The target is a DUF1971 domain-containing protein from Acetobacteraceae.

Target sequence: MKPYRITSEFNEITLPAGLRQRHATKAGVWAVIRILEGTATLVYVDTGEVRHLTPCEPGLIKPEQTHYLKLSGLVRLKLEFYDSDPVHSL

Starting nanobody binder, numbered sequentially along the chain: EVQLVESGGGLVQPGGSLTLSCAASGSDGRIYAWAWYRQAPGKKRELVAGIDDDGDTYYMDSVKGRFTISRDNAKNSVYLQMNSLRAEDTAVYYCAAVTPRSRVIRYWGQGTLVTVSS

This is the structural model for those sequences.
């Protein structure tokens, strides 16, 4: 399975504001947060679950799932967007 | 190549205020996005606040409502207004920047010490 879109790389200084704030993907859109270097904290607002993302531990966002990223230090990351469930591609 | 110089650090009482400044110079010119980090003795450097090209800001939770980041593109500078300072804000504060040409390479200042003590 391939994503239909992959963003350029961001770091903790360049990550767009919309991705740091509480945000949801559109219906039918999954996203995967890929950590290239460092770590980030992913918070799912609907459940309160907290995930600690690393290069070996990507973050999965389900359609319409409200979430935000907390960045406390150095990180490089990118996002992948899918039009179907990518769970088997993680 | 970009050089960043911080200023404005010093000794202040709890509840006091300081304004940090950072100016960029060098051949790469304009700054795309700025951030302030801090590092207390024996601790990891942590991201305090940032401001992007559109002027959108972000803050670590412990400083929200007390600190304000701003930028002046004409002066190629970023500022951190720190109000209601607490002992836990004591740290060396570092300015960081990325340029439009390279948005993953971070340029760093040398740091300015802020001490909050009665």
């Amino acid at each position: 399975m391939k994503p239909y879109r992959i963003t350029s790389e961001f770091n903790e200084i360049t990550l767009p504001a919309g991705l740091r704030q509480r945000h949801a993907t559109k219906a039918g859109v999954w996203a995967v947060i890929r950590i290239l270097e460092g770590t980030a904290t992913l918070v799912y607002v609907d459940t309160g679950e907290v995930r600690h993302l690393t290069p070996c531990e990507p973050g999965l966002i389900k359609p319409e799932q409200t979430h935000y990223l907390k960045l406390s230090g150095l990180v490089r990351l990118k996002l992948e967007f899918y039009d179907s469930d990518p769970v088997h591609s993680l | 190549e970009v050089q960043l110089v911080e200023s404005g650090g010093g000794l202040v009482q709890p509840g006091g205020s300081l304004t940090l400044s950072c100016a960029a110079s060098g051949s790469d010119g304009r700054i795309y996005a700025w951030a302030w980090y801090r590092q207390a003795p024996g601790k990891k450097r942590e991201l305090v606040a940032g401001i992007d090209d559109d002027g959108d800001t972000y803050y670590m939770d412990s400083v929200k409502g007390r600190f304000t980041i701003s930028r002046d593109n004409a002066k190629n500078s970023v500022y951190l207004q720190m109000n209601s300072l607490r002992a836990e804000d004591t740290a060396v504060y570092y300015c960081a920047a990325v340029t439009p040409r390279s948005r993953v390479i971070r340029y760093w200042g040398q740091g300015t010490l802020v001490t909050v003590s009665s």

No experimental data stand behind the structures or binding outcomes described here; both are predictions.

Q: In round 1, what does W34L+Y58W+A96Y do to the starting binder?

A: It is predicted to bind far worse. In the starting binder, Y58 in CDR2 hydrogen-bonds to the backbone of target E12 and rests against target R20, while W34 and A96 just graze target I13. The variant cannot be placed reliably on the target. Added bulk may be the trouble, but no single change can be blamed.

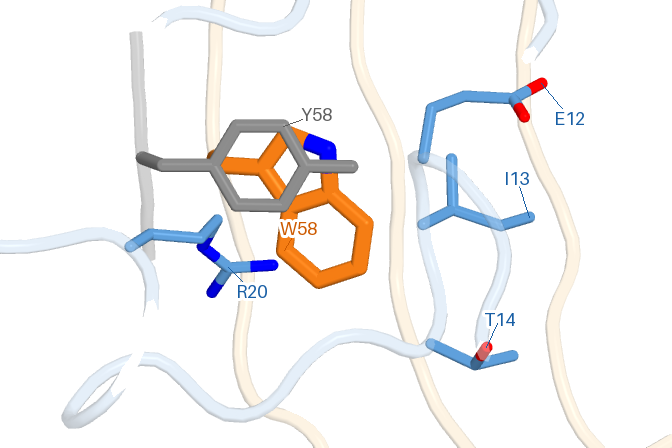
Y58W near target E12, I13, T14 and R20, with the old side chain in gray, the new one in orange and target residues in blue. Throughout, dashed lines are the polar contacts of just the one model drawn; the discussion ignores those that don't recur across predictions.

Q: How does P100R, in the binder's CDR3, fare in round 2?

A: It ranks about the same, so the starting design remains the running best. Neither proline nor arginine keeps a steady hold on the target here, which may explain the indifference. Binder R106 picks up a contact with target I13, to no evident benefit.

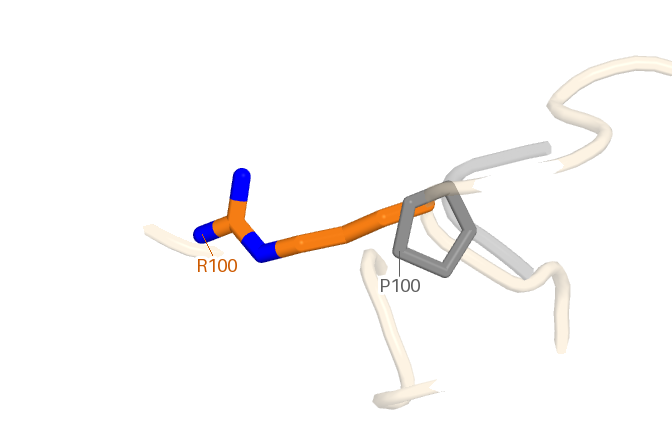
P100R, with no target residue close enough to be drawn.

Q: What happens with A35E in round 3?

A: Predicted binding is much weaker, and no dependable complex emerges. The binder's small A35, in CDR1, sits against target I13. Glutamate would push a longer, charged side chain toward that hydrophobic residue, probably a poor match in both size and chemistry.

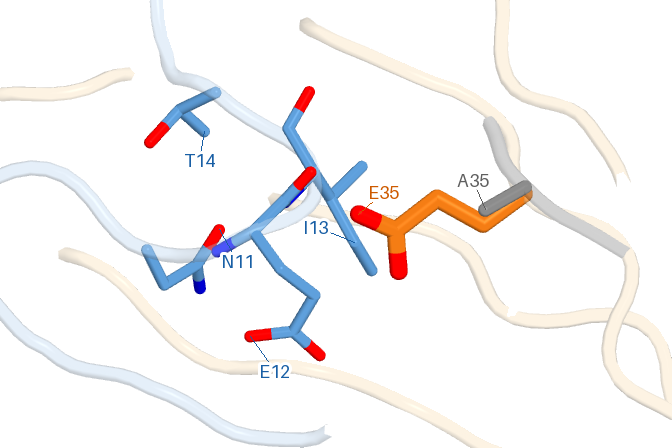
A35E laid onto the earlier design's pose, beside target N11, E12, I13 and T14.

Q: Round 4 brings W34M+Y58H+R103Y. How does it compare?

A: It is predicted to bind better and becomes the running best. In CDR3, R103 only brushed target N11 and T14, whereas Y103 makes backbone hydrogen bonds to both and leans on T14. Binder H58 stays against target R20 and hydrogen-bonds to it, in place of the old bond to the target E12 backbone. M34 has no lasting contact.

Elsewhere, binder L47 meets target I13 and binder V104 meets target R76. A closer CDR3 fit is a plausible reason for the gain, though the changes are not tested separately.

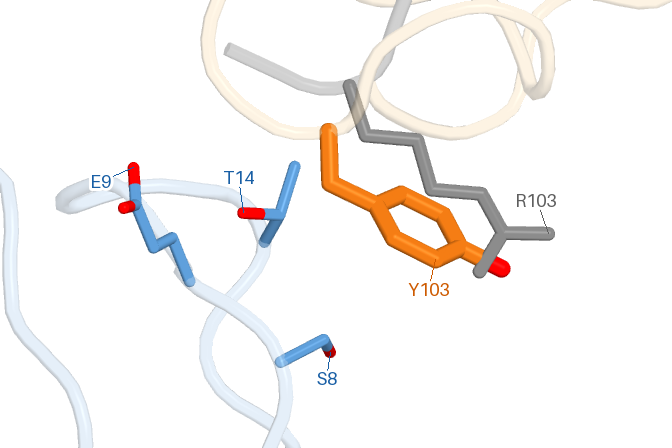
R103Y with target S8, E9 and T14.

Q: What does H58N+P100R do in round 5?

A: The pair is predicted to boost binding, and both changes are carried forward. Binder N58 keeps histidine's hydrogen bond and packing with target R20, and R100 lightly touches target T14. The surrounding CDR3 contacts shift: R101 settles against target F10 and P16, V104 gains packing with target N11, and Y103 gives up its contacts with target N11 and T14.

P100R alone was neutral in round 2, so the gain may come from asparagine, or from arginine acting differently in the altered loop.

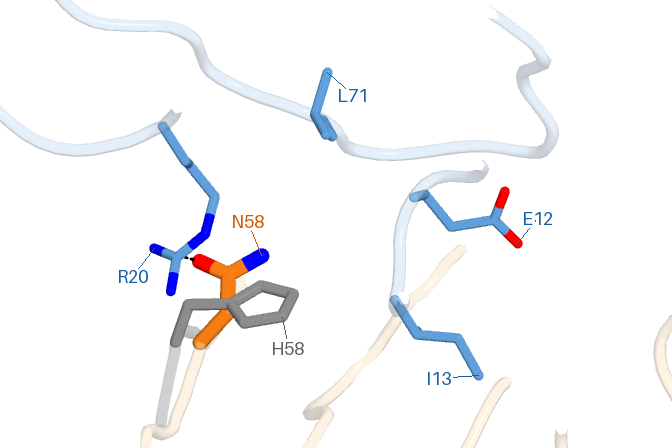
H58N with target E12, I13, R20 and L71.

Q: Where does N58F+R100S+S102D land in round 6?

A: Predicted binding is about unchanged, and the running best stays. Binder F58 cannot make asparagine's side-chain hydrogen bond, but its ring lies against target I13 and R20. Neither S100 nor D102 holds the target. Binder R101 leaves target F10 and P16, while binder Y103 gains contacts with target F10 and N11. The gains and losses may roughly cancel.

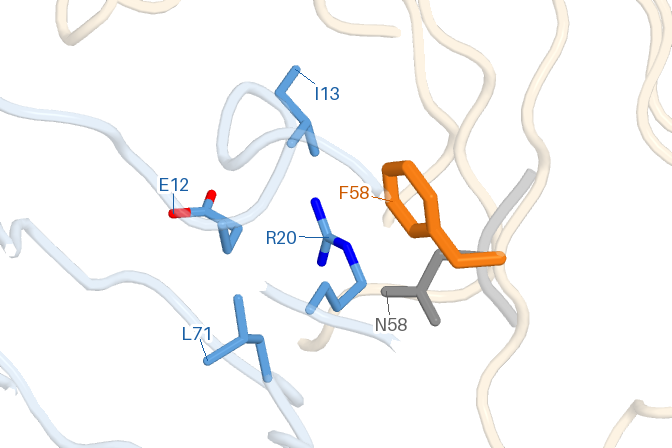
N58F with target E12, I13, R20 and L71.

Q: Round 7 tries R100P+V104T+I105G, all in CDR3. What follows?

A: The variant ranks lower. Binder T104 keeps most of valine's contacts but no longer packs against target N11, and binder R101 lets go of target F10 and P16. New contacts, including a backbone hydrogen bond from G105 to target N11, apparently do not compensate. Glycine may loosen the loop, but its effect cannot be separated from the others.

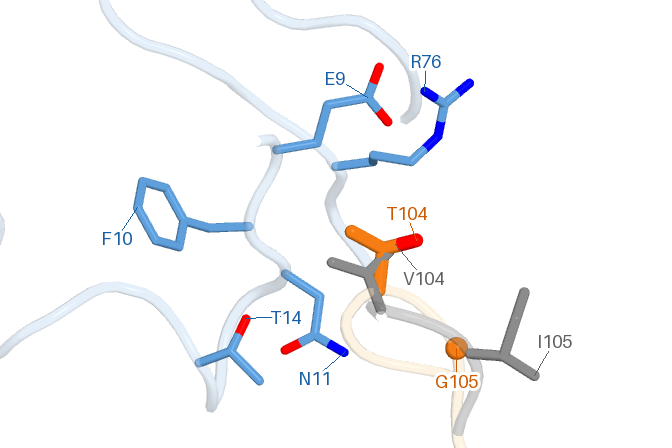
V104T+I105G with target E9, F10, N11, T14 and R76.

Q: What about A33L+N58Q in round 8?

A: This is expected to be a much weaker binder. L33 reaches target T14 as well as I13, while Q58 keeps the hydrogen bond to target R20 but loses the packing. Binder Y32 parts from target T14, binder D56 from target A17, and binder D61 loses its salt bridge with target K70. Such scattered losses suggest that one or both longer side chains nudge the whole nanobody out of position.

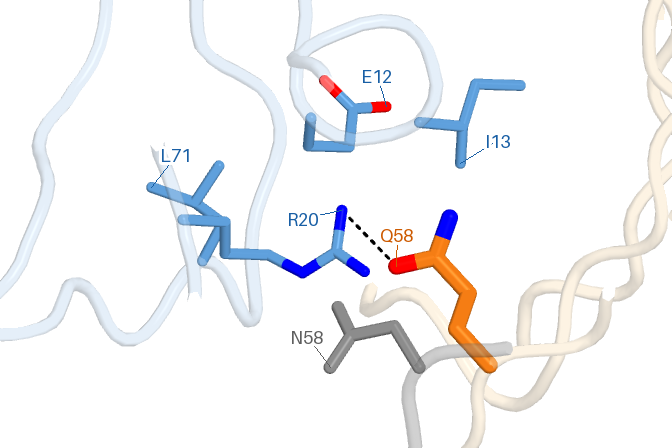
N58Q with target E12, I13, R20 and L71.

Q: How does the binder respond to A35F+T57S+V98L in round 9?

A: It ranks far lower, with no trustworthy bound arrangement. In the running best, A35 and V98 both press against target I13, V98 also meets target T14, and T57 only skims target R20. Enlarging both neighbors of I13 could overcrowd the site, even with hydrophobic replacements.

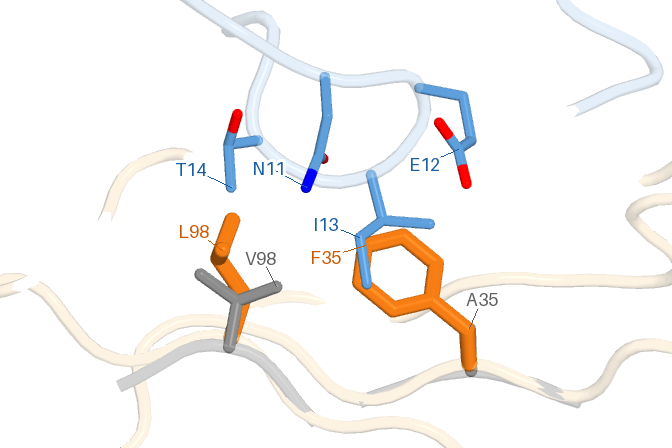
V98L+A35F laid onto the earlier design's pose, beside target N11, E12, I13 and T14.

Q: What is the effect of V104Y alone in round 10?

A: It is predicted to diminish binding sharply. The binder's valine nestles among target E9, F10, N11 and R76. Tyrosine retains only the packing with E9 and the backbone hydrogen bond to N11. Binder R101 also loses target F10 and P16, although Y103 gains contacts with target F10 and T14. The large ring probably cannot fit where valine does.

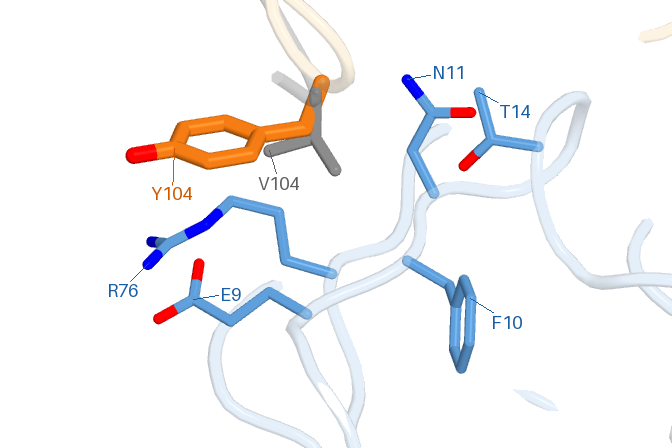
V104Y with target E9, F10, N11, T14 and R76.

Q: Round 11 combines Y32R+V98I+R106Y. What is the result?

A: The design is predicted to bind far worse, and its placement becomes uncertain. Before the changes, binder Y32 rests on target T14, and V98 on target I13 and T14. Binder R106 forms a salt bridge with target E12, lies along target L74 and hydrogen-bonds to the backbone of target V75. Tyrosine cannot supply that positive charge, a likely cost, though the other changes may matter too.

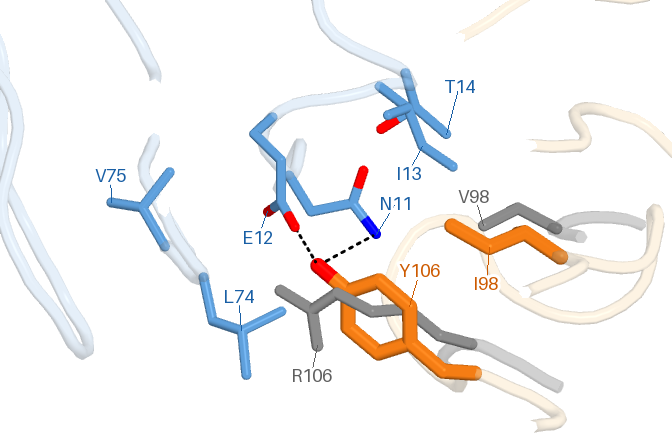
R106Y+V98I with target N11, E12, I13, T14, L74 and V75.

Q: What is the effect of V104P alone in round 12?

A: Predicted binding is stronger, making this the running best. Binder P104 sits against target F10, N11 and T14. It gives up valine's contacts with target E9 and R76, along with the backbone hydrogen bond to N11, consistent with proline having no backbone NH.

Its neighbors gain: R101 packs against target T14, S102 hydrogen-bonds to target S8, and Y103 also touches S8. Proline restricts the backbone and may hold CDR3 in a shape that suits this target loop.

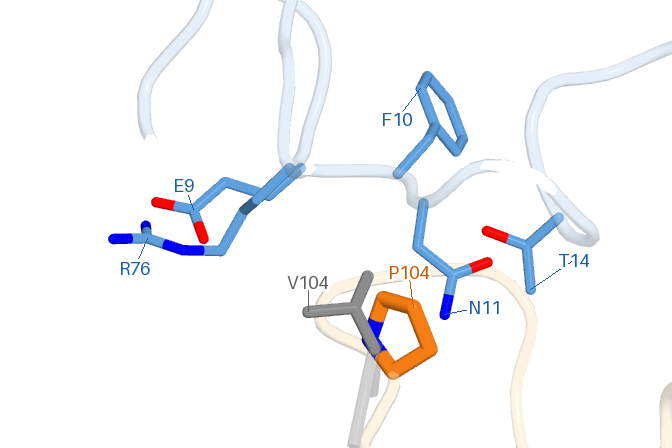
V104P with target E9, F10, N11, T14 and R76.

Q: How does Y32T+D56V+R106F fare in round 13?

A: It ranks far lower and yields no convincing complex. Binder D56 had only a glancing contact with target A17, but the other changes remove the ring lying on target T14 and the charge paired with target E12. As in round 11, positions 32 and 106 change together, so their shares of the loss are unclear.

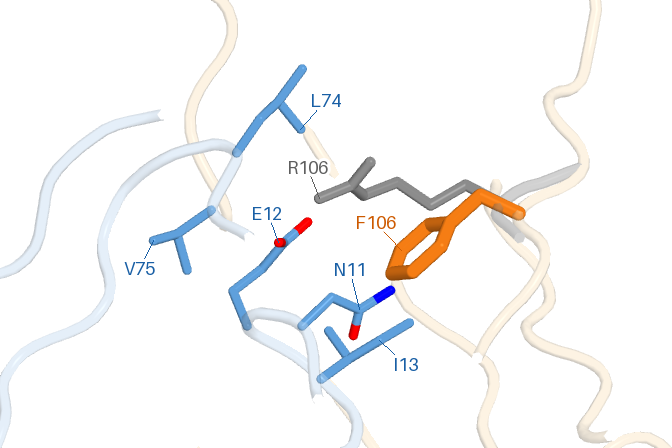
R106F laid onto the earlier design's pose, beside target N11, E12, I13, L74 and V75.

Q: What comes of A33W+S102Y in round 14?

A: The variant is expected to be a far weaker binder, with no reliable pose to inspect. Binder A33 lies at the edge of target I13, and S102 hydrogen-bonds to target S8. A large aromatic group may not fit at either site. Round 8 also enlarged position 33 and fared badly, again alongside another change.

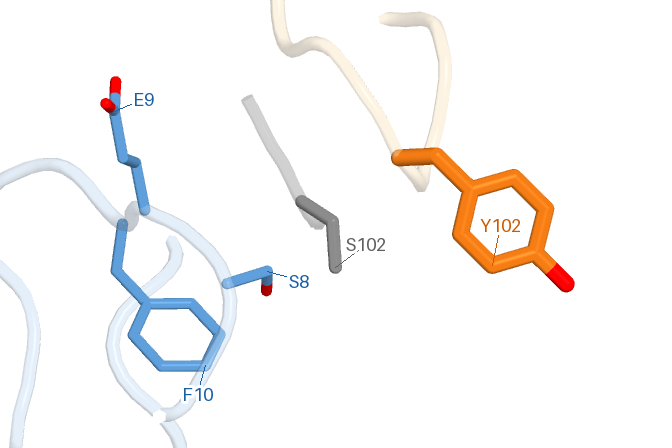
S102Y laid onto the earlier design's pose, beside target S8, E9 and F10.

Q: Round 15 tests A35E+R100S+Y103E. Where does it rank?

A: It ranks far lower, and the binder finds no well-defined position. A35E was already very damaging alone and could be enough to explain this. Y103E also replaces a ring lying against target S8 and E9 with a negative charge that E9 may repel. Binder R100 had only a faint contact with target T14 to lose.

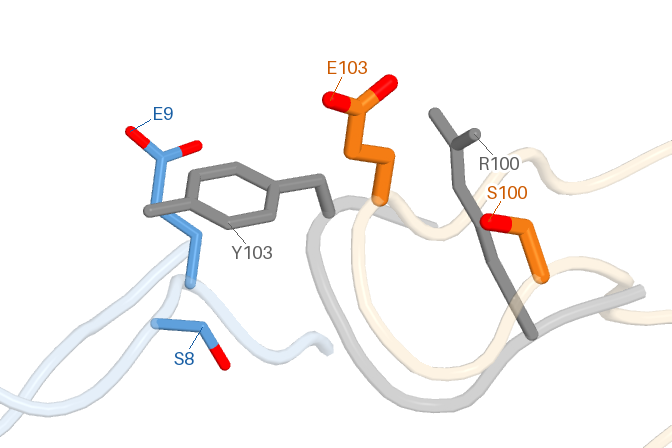
Y103E+R100S laid onto the earlier design's pose, beside target S8 and E9.

Q: What does P104T do in round 16?

A: It is predicted to diminish binding. Threonine restores the backbone hydrogen bond to target N11 and the contact with target E9, but loses target T14. The contacts that arrived with proline also disappear: binder R101 packing against T14, and S102 and Y103 meeting target S8. This supports the idea that loop shape matters more here than the recovered hydrogen bond.

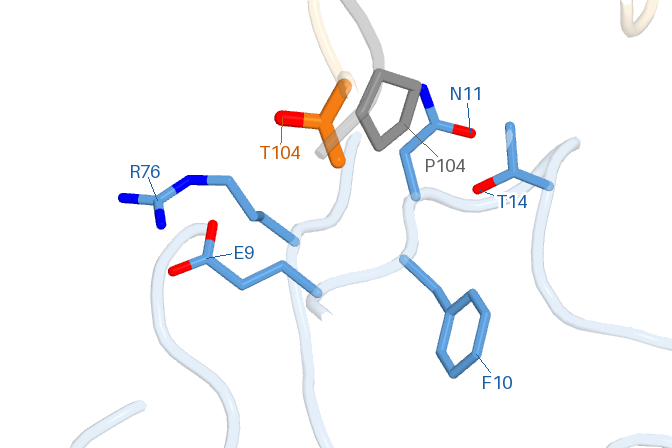
P104T with target E9, F10, N11, T14 and R76.

Q: How about Y32F+S102G in round 17?

A: The pair is predicted to bind worse. Binder F32 still rests on target T14, but G102 has no hydroxyl to offer target S8. Binder R101 loses its hold on target F10 and T14, while Y103 gains hydrogen bonds to target E9 and T14. A looser CDR3 could explain the drop, though the missing tyrosine hydroxyl may also contribute.

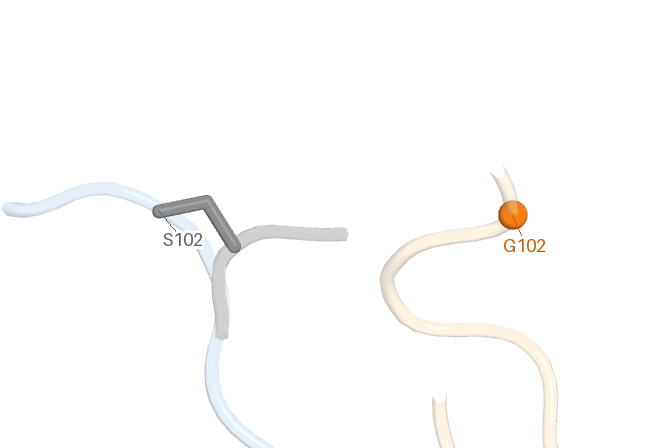
S102G, with the old binder laid onto the new pose and no target residue close enough to be drawn.

Q: What happens with Y32T alone in round 18?

A: Predicted binding is much weaker. The binder's tyrosine lies against target T14, which the shorter threonine hardly reaches. Binder R106 also loses its hydrogen bond to the backbone of target V75, and new contacts from binder A33 and R101 do not rescue the design. The ring may help seat the wider interface, and its removal could by itself account for round 13.

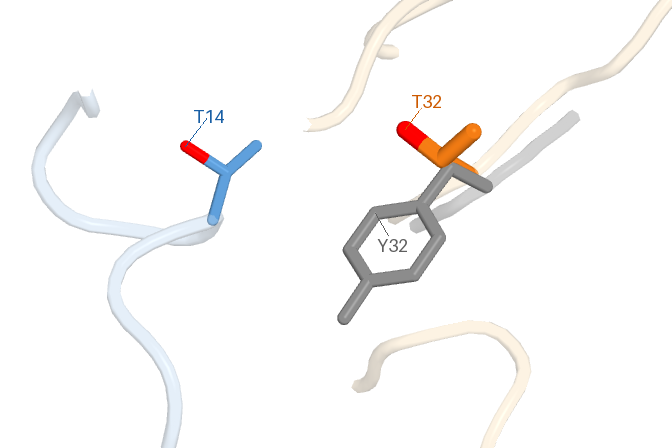
Y32T with target T14.

The best design overall comes from round 12 and is predicted to bind far better than the start. Relative to that start, it carries W34M+Y58N+P100R+R103Y+V104P.

Final sequence: EVQLVESGGGLVQPGGSLTLSCAASGSDGRIYAMAWYRQAPGKKRELVAGIDDDGDTNYMDSVKGRFTISRDNAKNSVYLQMNSLRAEDTAVYYCAAVTRRSYPIRYWGQGTLVTVSS

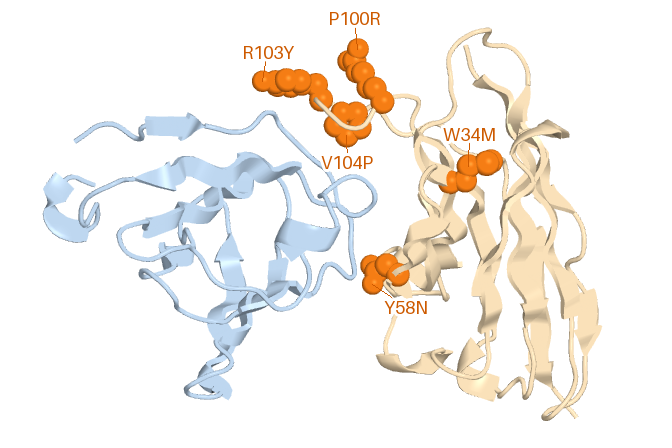
The whole final complex, with the target in pale blue, the binder in pale orange and side chains that differ from the start as orange spheres.

The predictions favor a binder that fits closely around the target loop from S8 to T14. Target I13 is met by a small A35 and a compact, hydrophobic V98, and target T14 by an aromatic ring at binder position 32. In CDR3, proline at 104 outranks valine, threonine and tyrosine, apparently by arranging its neighbors: R101 against target F10, T14 and P16, the S102 hydroxyl toward target S8, and Y103 along target S8 and E9.

Around that center, the favored design pairs the positive R106 with target E12 and the negative D61 with target K70. Binder N58 offers target R20 a short polar side chain, though this position seems more tolerant. The framework contributes through residues that were never varied: Y37 hydrogen-bonds to target E12, Y37 and W108 cover target L74, and L47 touches target E12 and I13 while pairing its backbone with target S72.

The predictions most clearly disfavor glutamate at binder position 35, threonine at 32 and tyrosine at 104. With less certainty, because those changes came in groups, they also argue against adding bulk at 33, 35 or 98, putting glycine at 102 or 105, and trading the charge at 106 for an aromatic ring.